# Designing a nanobody against pyrimidine dimer DNA glycosylase

The target is pyrimidine dimer DNA glycosylase: MRMWLVPPSHMCRKHLLGEHVELHMLLGTLKKGKSITGFLSGGLIDPCRMYKRHGELVREMERRGYAHNSPLTEEECTEALRDYDCSTAHIDINANALELRRRCRECARLIPPEAVQS

The starting nanobody, numbered sequentially along its chain: QVQLVESGGGLVQAGGSLRLSCAASGSTSSLDIVGWYRQAPGKERELVAAIILRPGDTYYADSVKGRFTISRDNAKNTVYLQMNSLKPEDTAVYYCAALDTGRSELYWGQGTQVTVSS

Structure prediction before any mutation:
Amino acid sequence: MRMWLVPPSHMCRKHLLGEHVELHMLLGTLKKGKSITGFLSGGLIDPCRMYKRHGELVREMERRGYAHNSPLTEEECTEALRDYDCSTAHIDINANALELRRRCRECARLIPPEAVQS
Amino acid sequence: QVQLVESGGGLVQAGGSLRLSCAASGSTSSLDIVGWYRQAPGKERELVAAIILRPGDTYYADSVKGRFTISRDNAKNTVYLQMNSLKPEDTAVYYCAALDTGRSELYWGQGTQVTVSS
């Protein structure tokens, strides 16, 4: 599981849809009480950002005309995270933008050079 | 209730191919996303591929892009993962996961072993 947190408009279709899928899988995992410790220690996810990020991804998907039927409510996220310490996660968004540009030609085209800081 | 049964795993030489199947039974009409995860010994479960059942958009992890293809047969309630050009690093237990996004209900299969020998 991985949350990029890069502006959704800078992500190619595959990475945009991929993060959207990962957020739903993250919520489902948390609701089942399964461990997410490895993803947290790897700096790959920030569960407390799940609701806001989902909304950002959905708005961009709608702007692009991608159909989806995938509601995710704030109440569900709050309940799933009630025992989770929000201060433990750290995601380096600039490093993620650099990685997307490195690994993906389409994302490199969408992420302007001035949006990335070294 | 939804039950998922994976099949098609086995031992294969590097460069070979396998097709995994995920057969779903029960209340399957509410499923929105089906994904394949894999877990190698001592590693975390990672998303490999997913399909958004309506309208059929697909996602692939960068490590398998161009080699793996996810597809579905709605008449059989079955999702497939065609794995080509297999590498030893693809060795893992492969899990089917299905998600009812409206209820945030996540279902897992039992897993099927894929072993790629060099």

Every structure and every effect on binding described here is a computed prediction, not a measurement.

## 1. L106A

Leu106, in the binder's CDR3 loop, rests on the target's Met25 and Gly28, and its backbone hydrogen-bonds to Lys32. What happens when it shrinks to alanine?

Result: Predicted affinity is higher, and this candidate becomes the incumbent, the design on which further substitutions are made. Ala106 keeps the same contacts, while the binder's framework gains others: Tyr37 hydrogen-bonds to target Glu22, Glu44 meets target Leu44, and Arg45 pairs backbones with target Met1. A smaller side chain may let the framework settle closer.

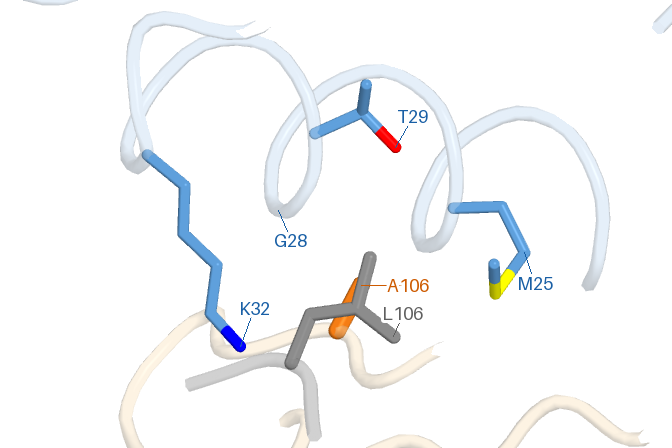
L106A beside target Met25, Gly28 and Lys32, with the old side chain in gray, the new one in orange and target residues in blue. In every panel, a dashed line is a polar contact in that particular model; only those that persist from model to model count as bonds in the text.

## 2. S104T

Ser104 in CDR3 touches the target's Leu27 and Lys31 and hydrogen-bonds to its Glu76. Can threonine, which also has a hydroxyl, do the same job?

Result: The candidate is a far poorer predicted binder and cannot be placed reliably on the target. Threonine's extra methyl group may not fit here. Serine stays.

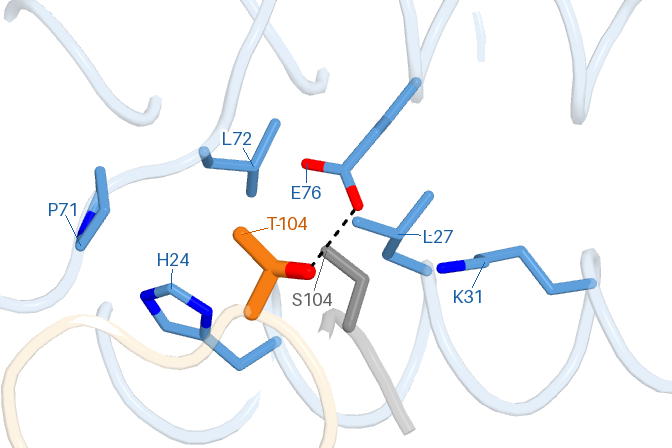
S104T with nearby target residues, including Leu27, Lys31 and Glu76.

## 3. L99Y

Leu99 in CDR3 lies against His24 and Met25 on a target helix. How does a larger, aromatic tyrosine fare there?

Result: L99Y is predicted to improve binding greatly and joins L106A in the incumbent. Tyr99 both presses against His24 and hydrogen-bonds to it, a combination that probably suits this polar ring. Binder Asp32 gains a hydrogen bond to target Ser70, and binder Ile52 gains contact with target Leu17 and Val21, though the binder's Thr101 and Ser104 give up some packing.

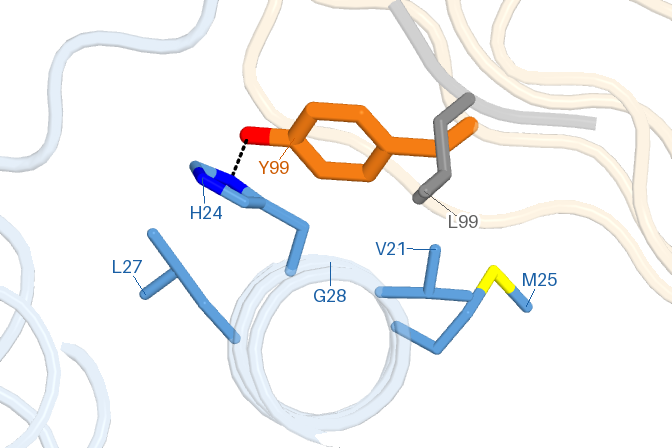
L99Y among target Val21, His24, Met25, Leu27 and Gly28.

## 4. S104T

With Tyr99 installed, binder Ser104 still contacts target Lys31 and Glu76, but no longer Leu27. Does threonine behave differently in this setting?

Result: Predicted affinity is again much lower, with no dependable binding arrangement, and serine is retained. The repeat suggests a local problem with the branched side chain.

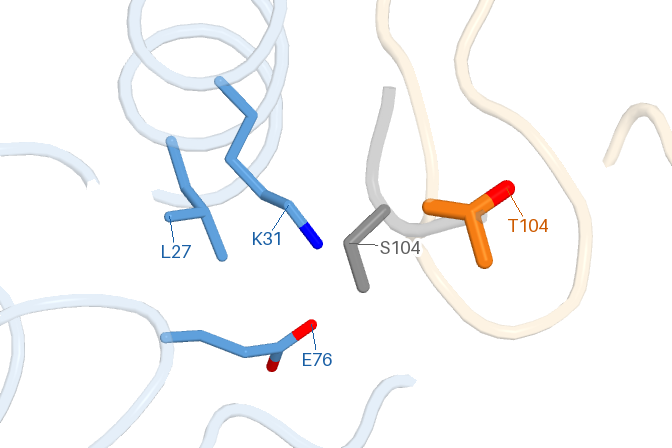
S104T laid onto the earlier design's pose, near target Leu27, Lys31 and Glu76.

## 5. D57F

Asp57 in CDR2 forms a salt bridge with the target's Arg13 and touches its Leu17. What comes of trading the charge for a phenylalanine ring?

Result: Predicted affinity is about the same, so the incumbent stands. Phe57 lies against both Arg13 and Leu17, and that packing may make up for the lost salt bridge.

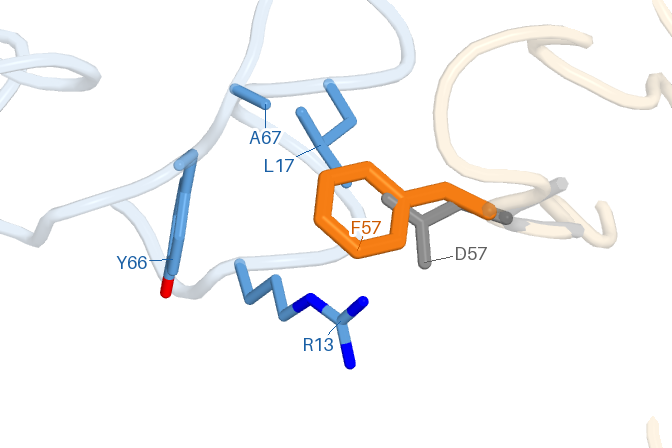
D57F near target Arg13, Leu17, Tyr66 and Ala67.

## 6. A98F

Ala98 in CDR3 only grazes target Met25. What does the much larger phenylalanine do in its place?

Result: This candidate is expected to be a weaker binder and is set aside. Phe98 still hardly meets Met25. Binder Ile33 gains contact with target His24, but binder Asp32 and Thr101 lose hydrogen bonds to target Ser70 and Asn69, and Tyr37 loses packing against target Glu22. The bulk probably disturbs the surrounding loops.

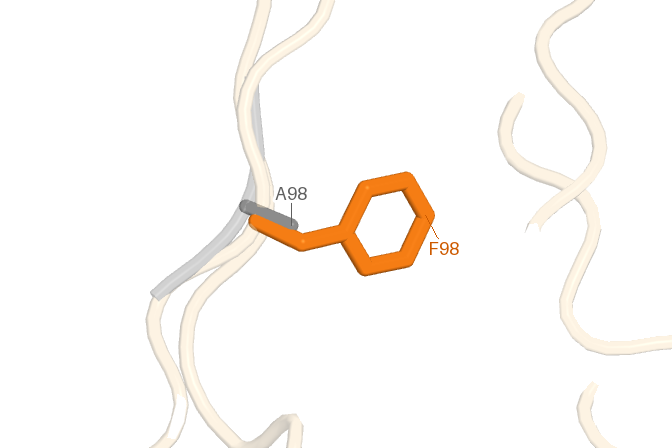
A98F, with no target residue close enough to be drawn.

## 7. Y99H

Binder Tyr99 engages target His24 through packing and a hydrogen bond. Can histidine, another ring able to hydrogen-bond, take over?

Result: Y99H is predicted to impair binding severely, and no convincing complex emerges. The shorter histidine may lack the reach to provide both interactions. Tyrosine remains.

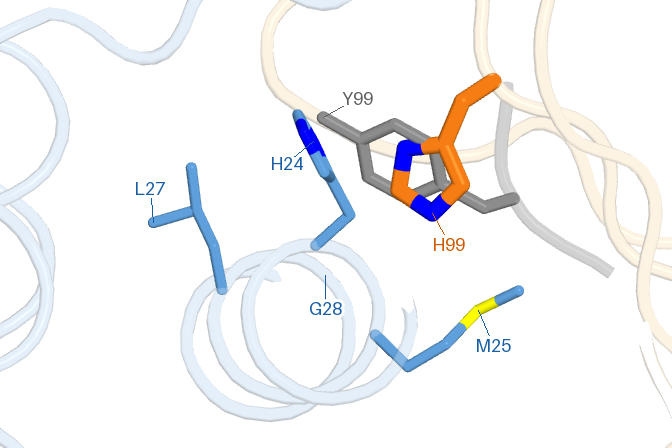
Y99H beside target His24, Met25, Leu27 and Gly28.

## 8. Y99G

Glycine at binder position 99 removes the side chain that meets target His24 and makes the backbone more flexible. How does the interface respond?

Result: Predicted affinity is far lower, and the candidate is dropped. Gly99 merely brushes target Met25. Binder Thr101 and Ser104 recover some packing, but the hydrogen bonds from Asp32 and Thr101 to target Ser70 and Asn69 disappear. Tyrosine appears to support contacts beyond its own.

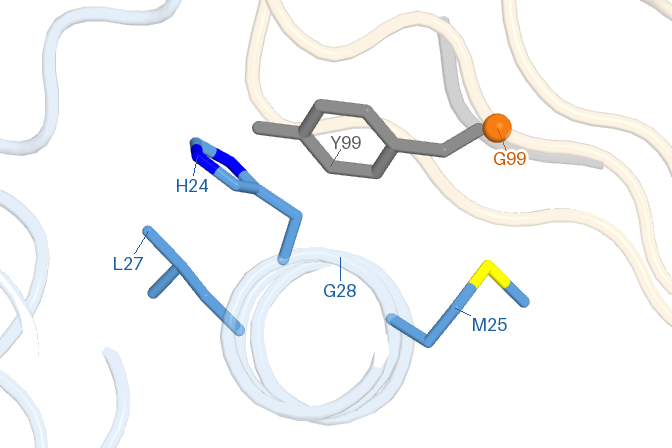
Y99G with target His24, Met25, Leu27 and Gly28.

## 9. Y99R

Arginine offers length and hydrogen-bond donors, along with a positive charge. What if it replaces binder Tyr99 against target His24?

Result: The candidate is expected to be a much weaker binder, and its position on the target is uncertain. Tyr99 stays. Taken with leucine, histidine and glycine, this suggests that the site prefers a large, neutral ring with a polar tip.

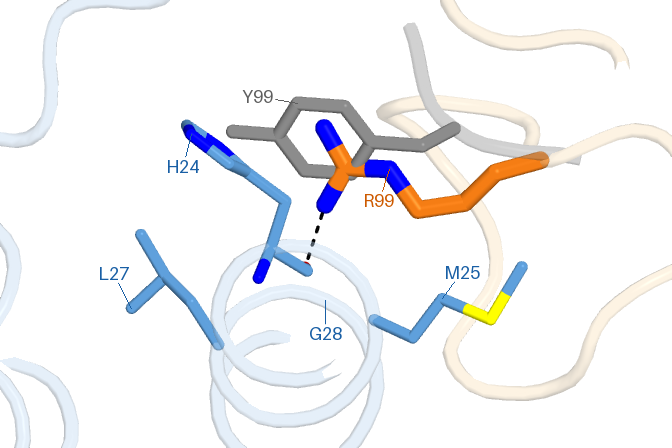
Y99R next to target His24, Met25, Leu27 and Gly28.

## 10. I52G

Ile52 in CDR2 sits against the target's Leu17 and Val21. What follows when it becomes glycine?

Result: I52G gives a poorer predicted binder and is not kept. Gly52 makes no lasting contact, and binder Asp57 loses touch with Leu17. Target Met25 gains the binder's Ile33 and Tyr99 as partners but loses Trp108. The likely cost is leaving a hydrophobic patch uncovered.

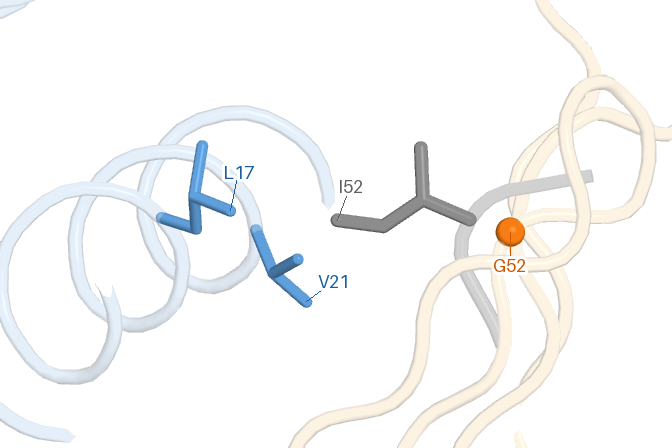
I52G beside target Leu17 and Val21.

## 11. S104D

Binder Ser104 leans on target Lys31 and hydrogen-bonds to target Glu76. How does aspartate fare between these opposite charges?

Result: Predicted affinity is much lower, with no trustworthy placement of the binder, so serine stays. Repulsion from Glu76 may outweigh attraction to Lys31, and aspartate, like threonine, may simply be too large.

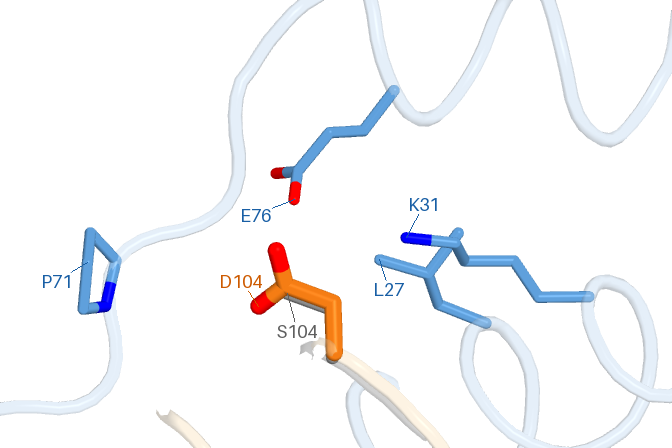
S104D among target Leu27, Lys31, Pro71 and Glu76.

## 12. Y59L

Tyr59 in CDR2 covers Lys14 and Gly18 on a target helix. What is the effect of a smaller, aliphatic leucine?

Result: The candidate is a better predicted binder, and the incumbent now carries Y59L, L99Y and L106A. Leu59 keeps Lys14 and touches target Leu17 instead of Gly18, plausibly a better hydrophobic match. Binder Tyr37 and Glu44 gain packing against target Phe39, although binder Leu47 leaves target Val21 and binder Asp62 loses a salt bridge to Lys14.

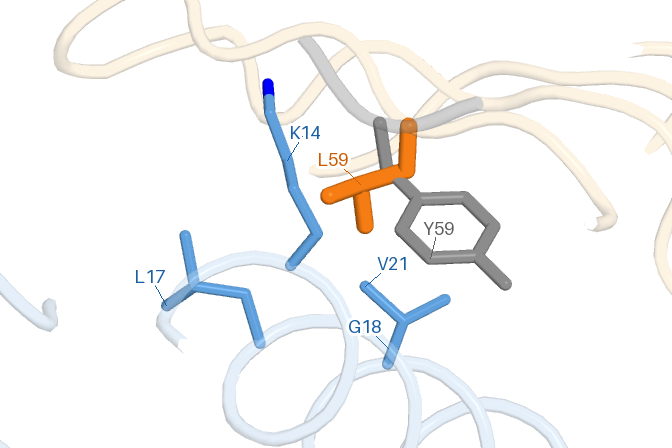
Y59L with target Lys14, Leu17, Gly18 and Val21.

## 13. D57F

Binder Asp57 still pairs with target Arg13 and now shares target Leu17 with Leu59. Does this new neighbor change the answer for phenylalanine?

Result: Predicted binding is again essentially unchanged, and aspartate stays. Phe57 rests on Arg13 and Leu17 as before, so packing and charge pairing seem comparably useful here.

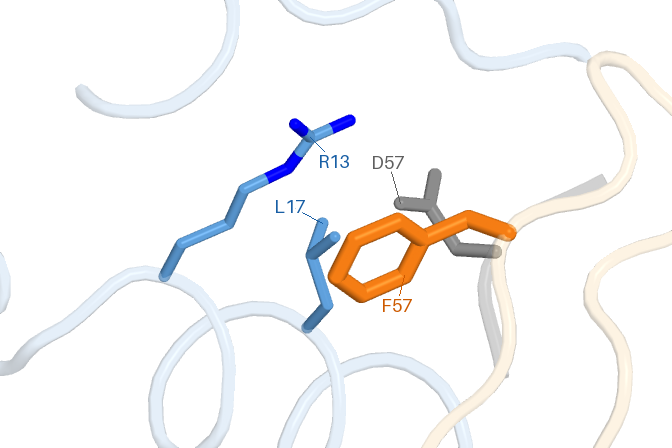
D57F beside target Arg13 and Leu17.

## 14. A98P

Binder Ala98 has only glancing contact with target Met25. What happens when proline constrains the backbone at this point?

Result: A98P is predicted to impair binding sharply, leaving no well-defined complex, and is discarded. Proline removes a backbone hydrogen-bond donor and may misplace the adjacent Tyr99. As with phenylalanine, the problem seems to lie in the binder's own shape.

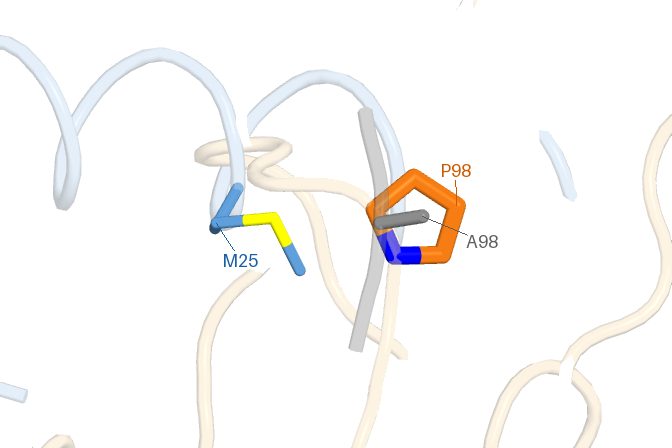
A98P laid onto the earlier design's pose, near target Met25.

## 15. T58Y

Thr58 in CDR2 hydrogen-bonds through its backbone to target Lys14. Does a tyrosine side chain make a difference?

Result: Predicted affinity is roughly level, and the incumbent holds. The backbone bond survives, which may explain the tolerance. Binder Arg54 gains contact with target His68 and Asn69, and Pro55 with target Leu17, while the binder's Tyr37, Leu47 and Ile52 each lose some packing.

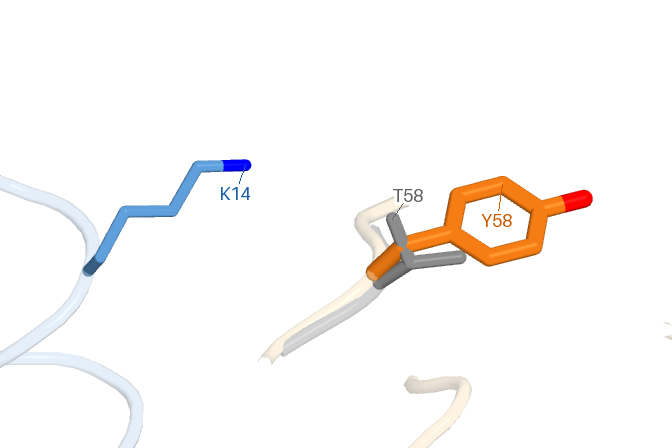
T58Y next to target Lys14.

## 16. P55A

Pro55 in CDR2 touches Ala67 in a target loop. What does replacing its rigid ring with alanine do?

Result: The candidate is expected to bind about as well, and proline is retained. Ala55 has no consistent target partner, and binder Tyr37 loses contact with target Phe39. Neither contact appears decisive.

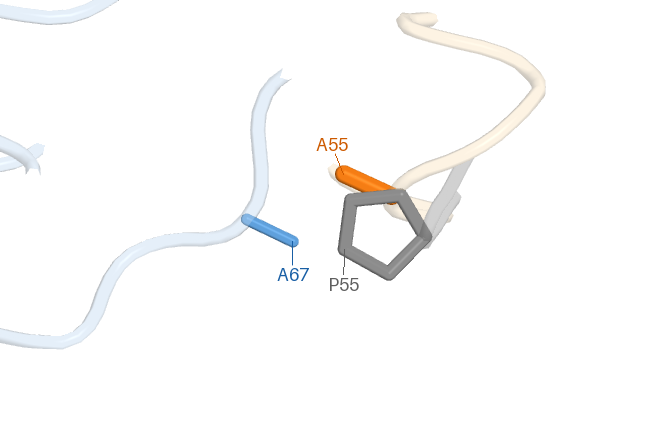
P55A beside target Ala67.

## 17. Y107W

Tyr107 in CDR3 lies along target Lys32. How does the broader ring system of tryptophan compare?

Result: This is a far poorer predicted binder, so tyrosine stays. Trp107 still meets Lys32, but binder Glu44 loses its packing against target Phe39 and its backbone hydrogen bond to target Ser41. The larger ring may shift the framework, though these contacts do not fully explain so large a drop.

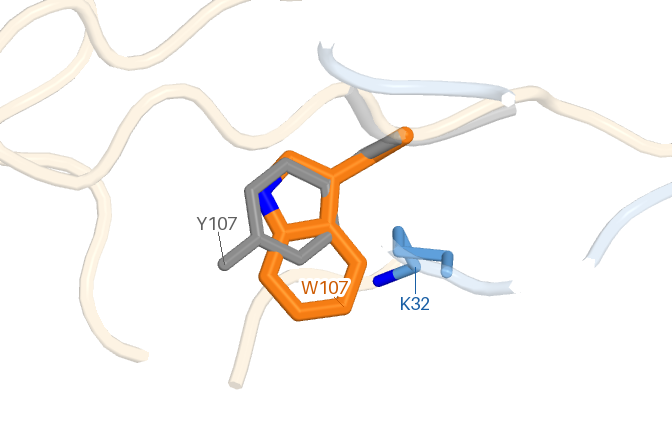
Y107W next to target Lys32.

## 18. P55R

Binder Pro55 contacts target Ala67. What does a long, positively charged arginine do from this position?

Result: Predicted affinity hardly moves, and the incumbent is unchanged. Arg55 reaches target Tyr66 and binder Arg54 meets target Asn69, but the new charge sits near target Arg13. These effects may cancel, or, as alanine also suggests, the position may matter little.

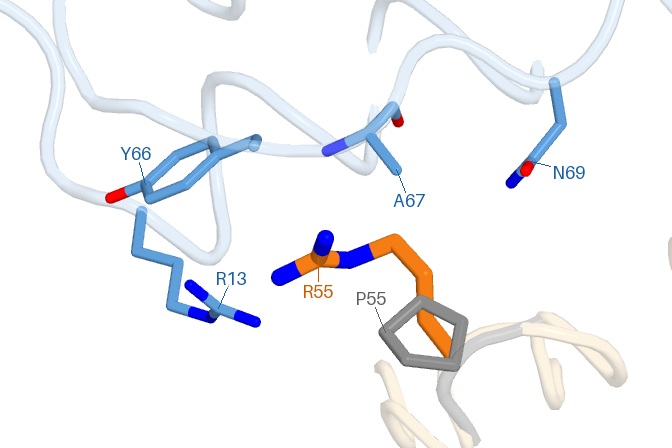
P55R among target Arg13, Tyr66, Ala67 and Asn69.

## What does this target want from a binder?

The best design overall carries Y59L, L99Y and L106A: QVQLVESGGGLVQAGGSLRLSCAASGSTSSLDIVGWYRQAPGKERELVAAIILRPGDTLYADSVKGRFTISRDNAKNTVYLQMNSLKPEDTAVYYCAAYDTGRSEAYWGQGTQVTVSS

It is expected to be a much stronger binder than the starting nanobody, and its interface is modelled with confidence.

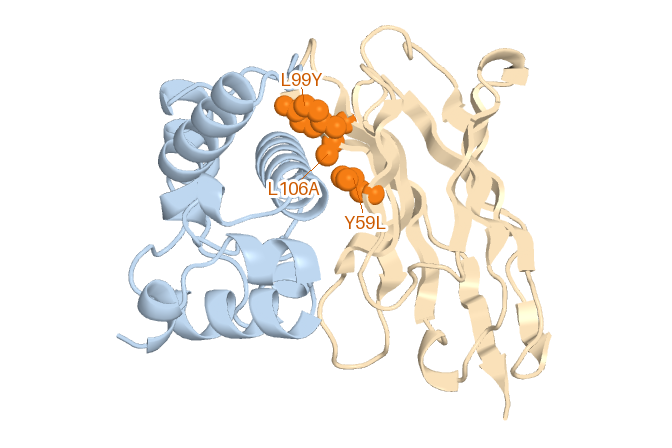
The whole final complex, with the target in pale blue, the binder in pale orange and the side chains changed by Y59L, L99Y and L106A as orange spheres.

Along the target's helical surface from His24 to Lys32, the predictions favor tyrosine at binder position 99, packing against and hydrogen-bonding to His24. They prefer a small alanine to leucine at 106, over target Met25 and Gly28, and they favor serine at 104 for the hydrogen bond to target Glu76 and tyrosine at 107 against Lys32.

In CDR2, they favor aliphatic side chains, Ile52 and Leu59, around target Leu17. Binder positions 55, 57 and 58 accept the substitutions tried without a clear predicted gain. The framework's Tyr37, Glu44, Arg45 and Trp108 gather around target Phe39, but their preferences are untested.

The predictions argue against bulk or proline at binder position 98, histidine, glycine or arginine at 99, threonine or aspartate at 104, tryptophan at 107, and removing the hydrophobic side chain at 52.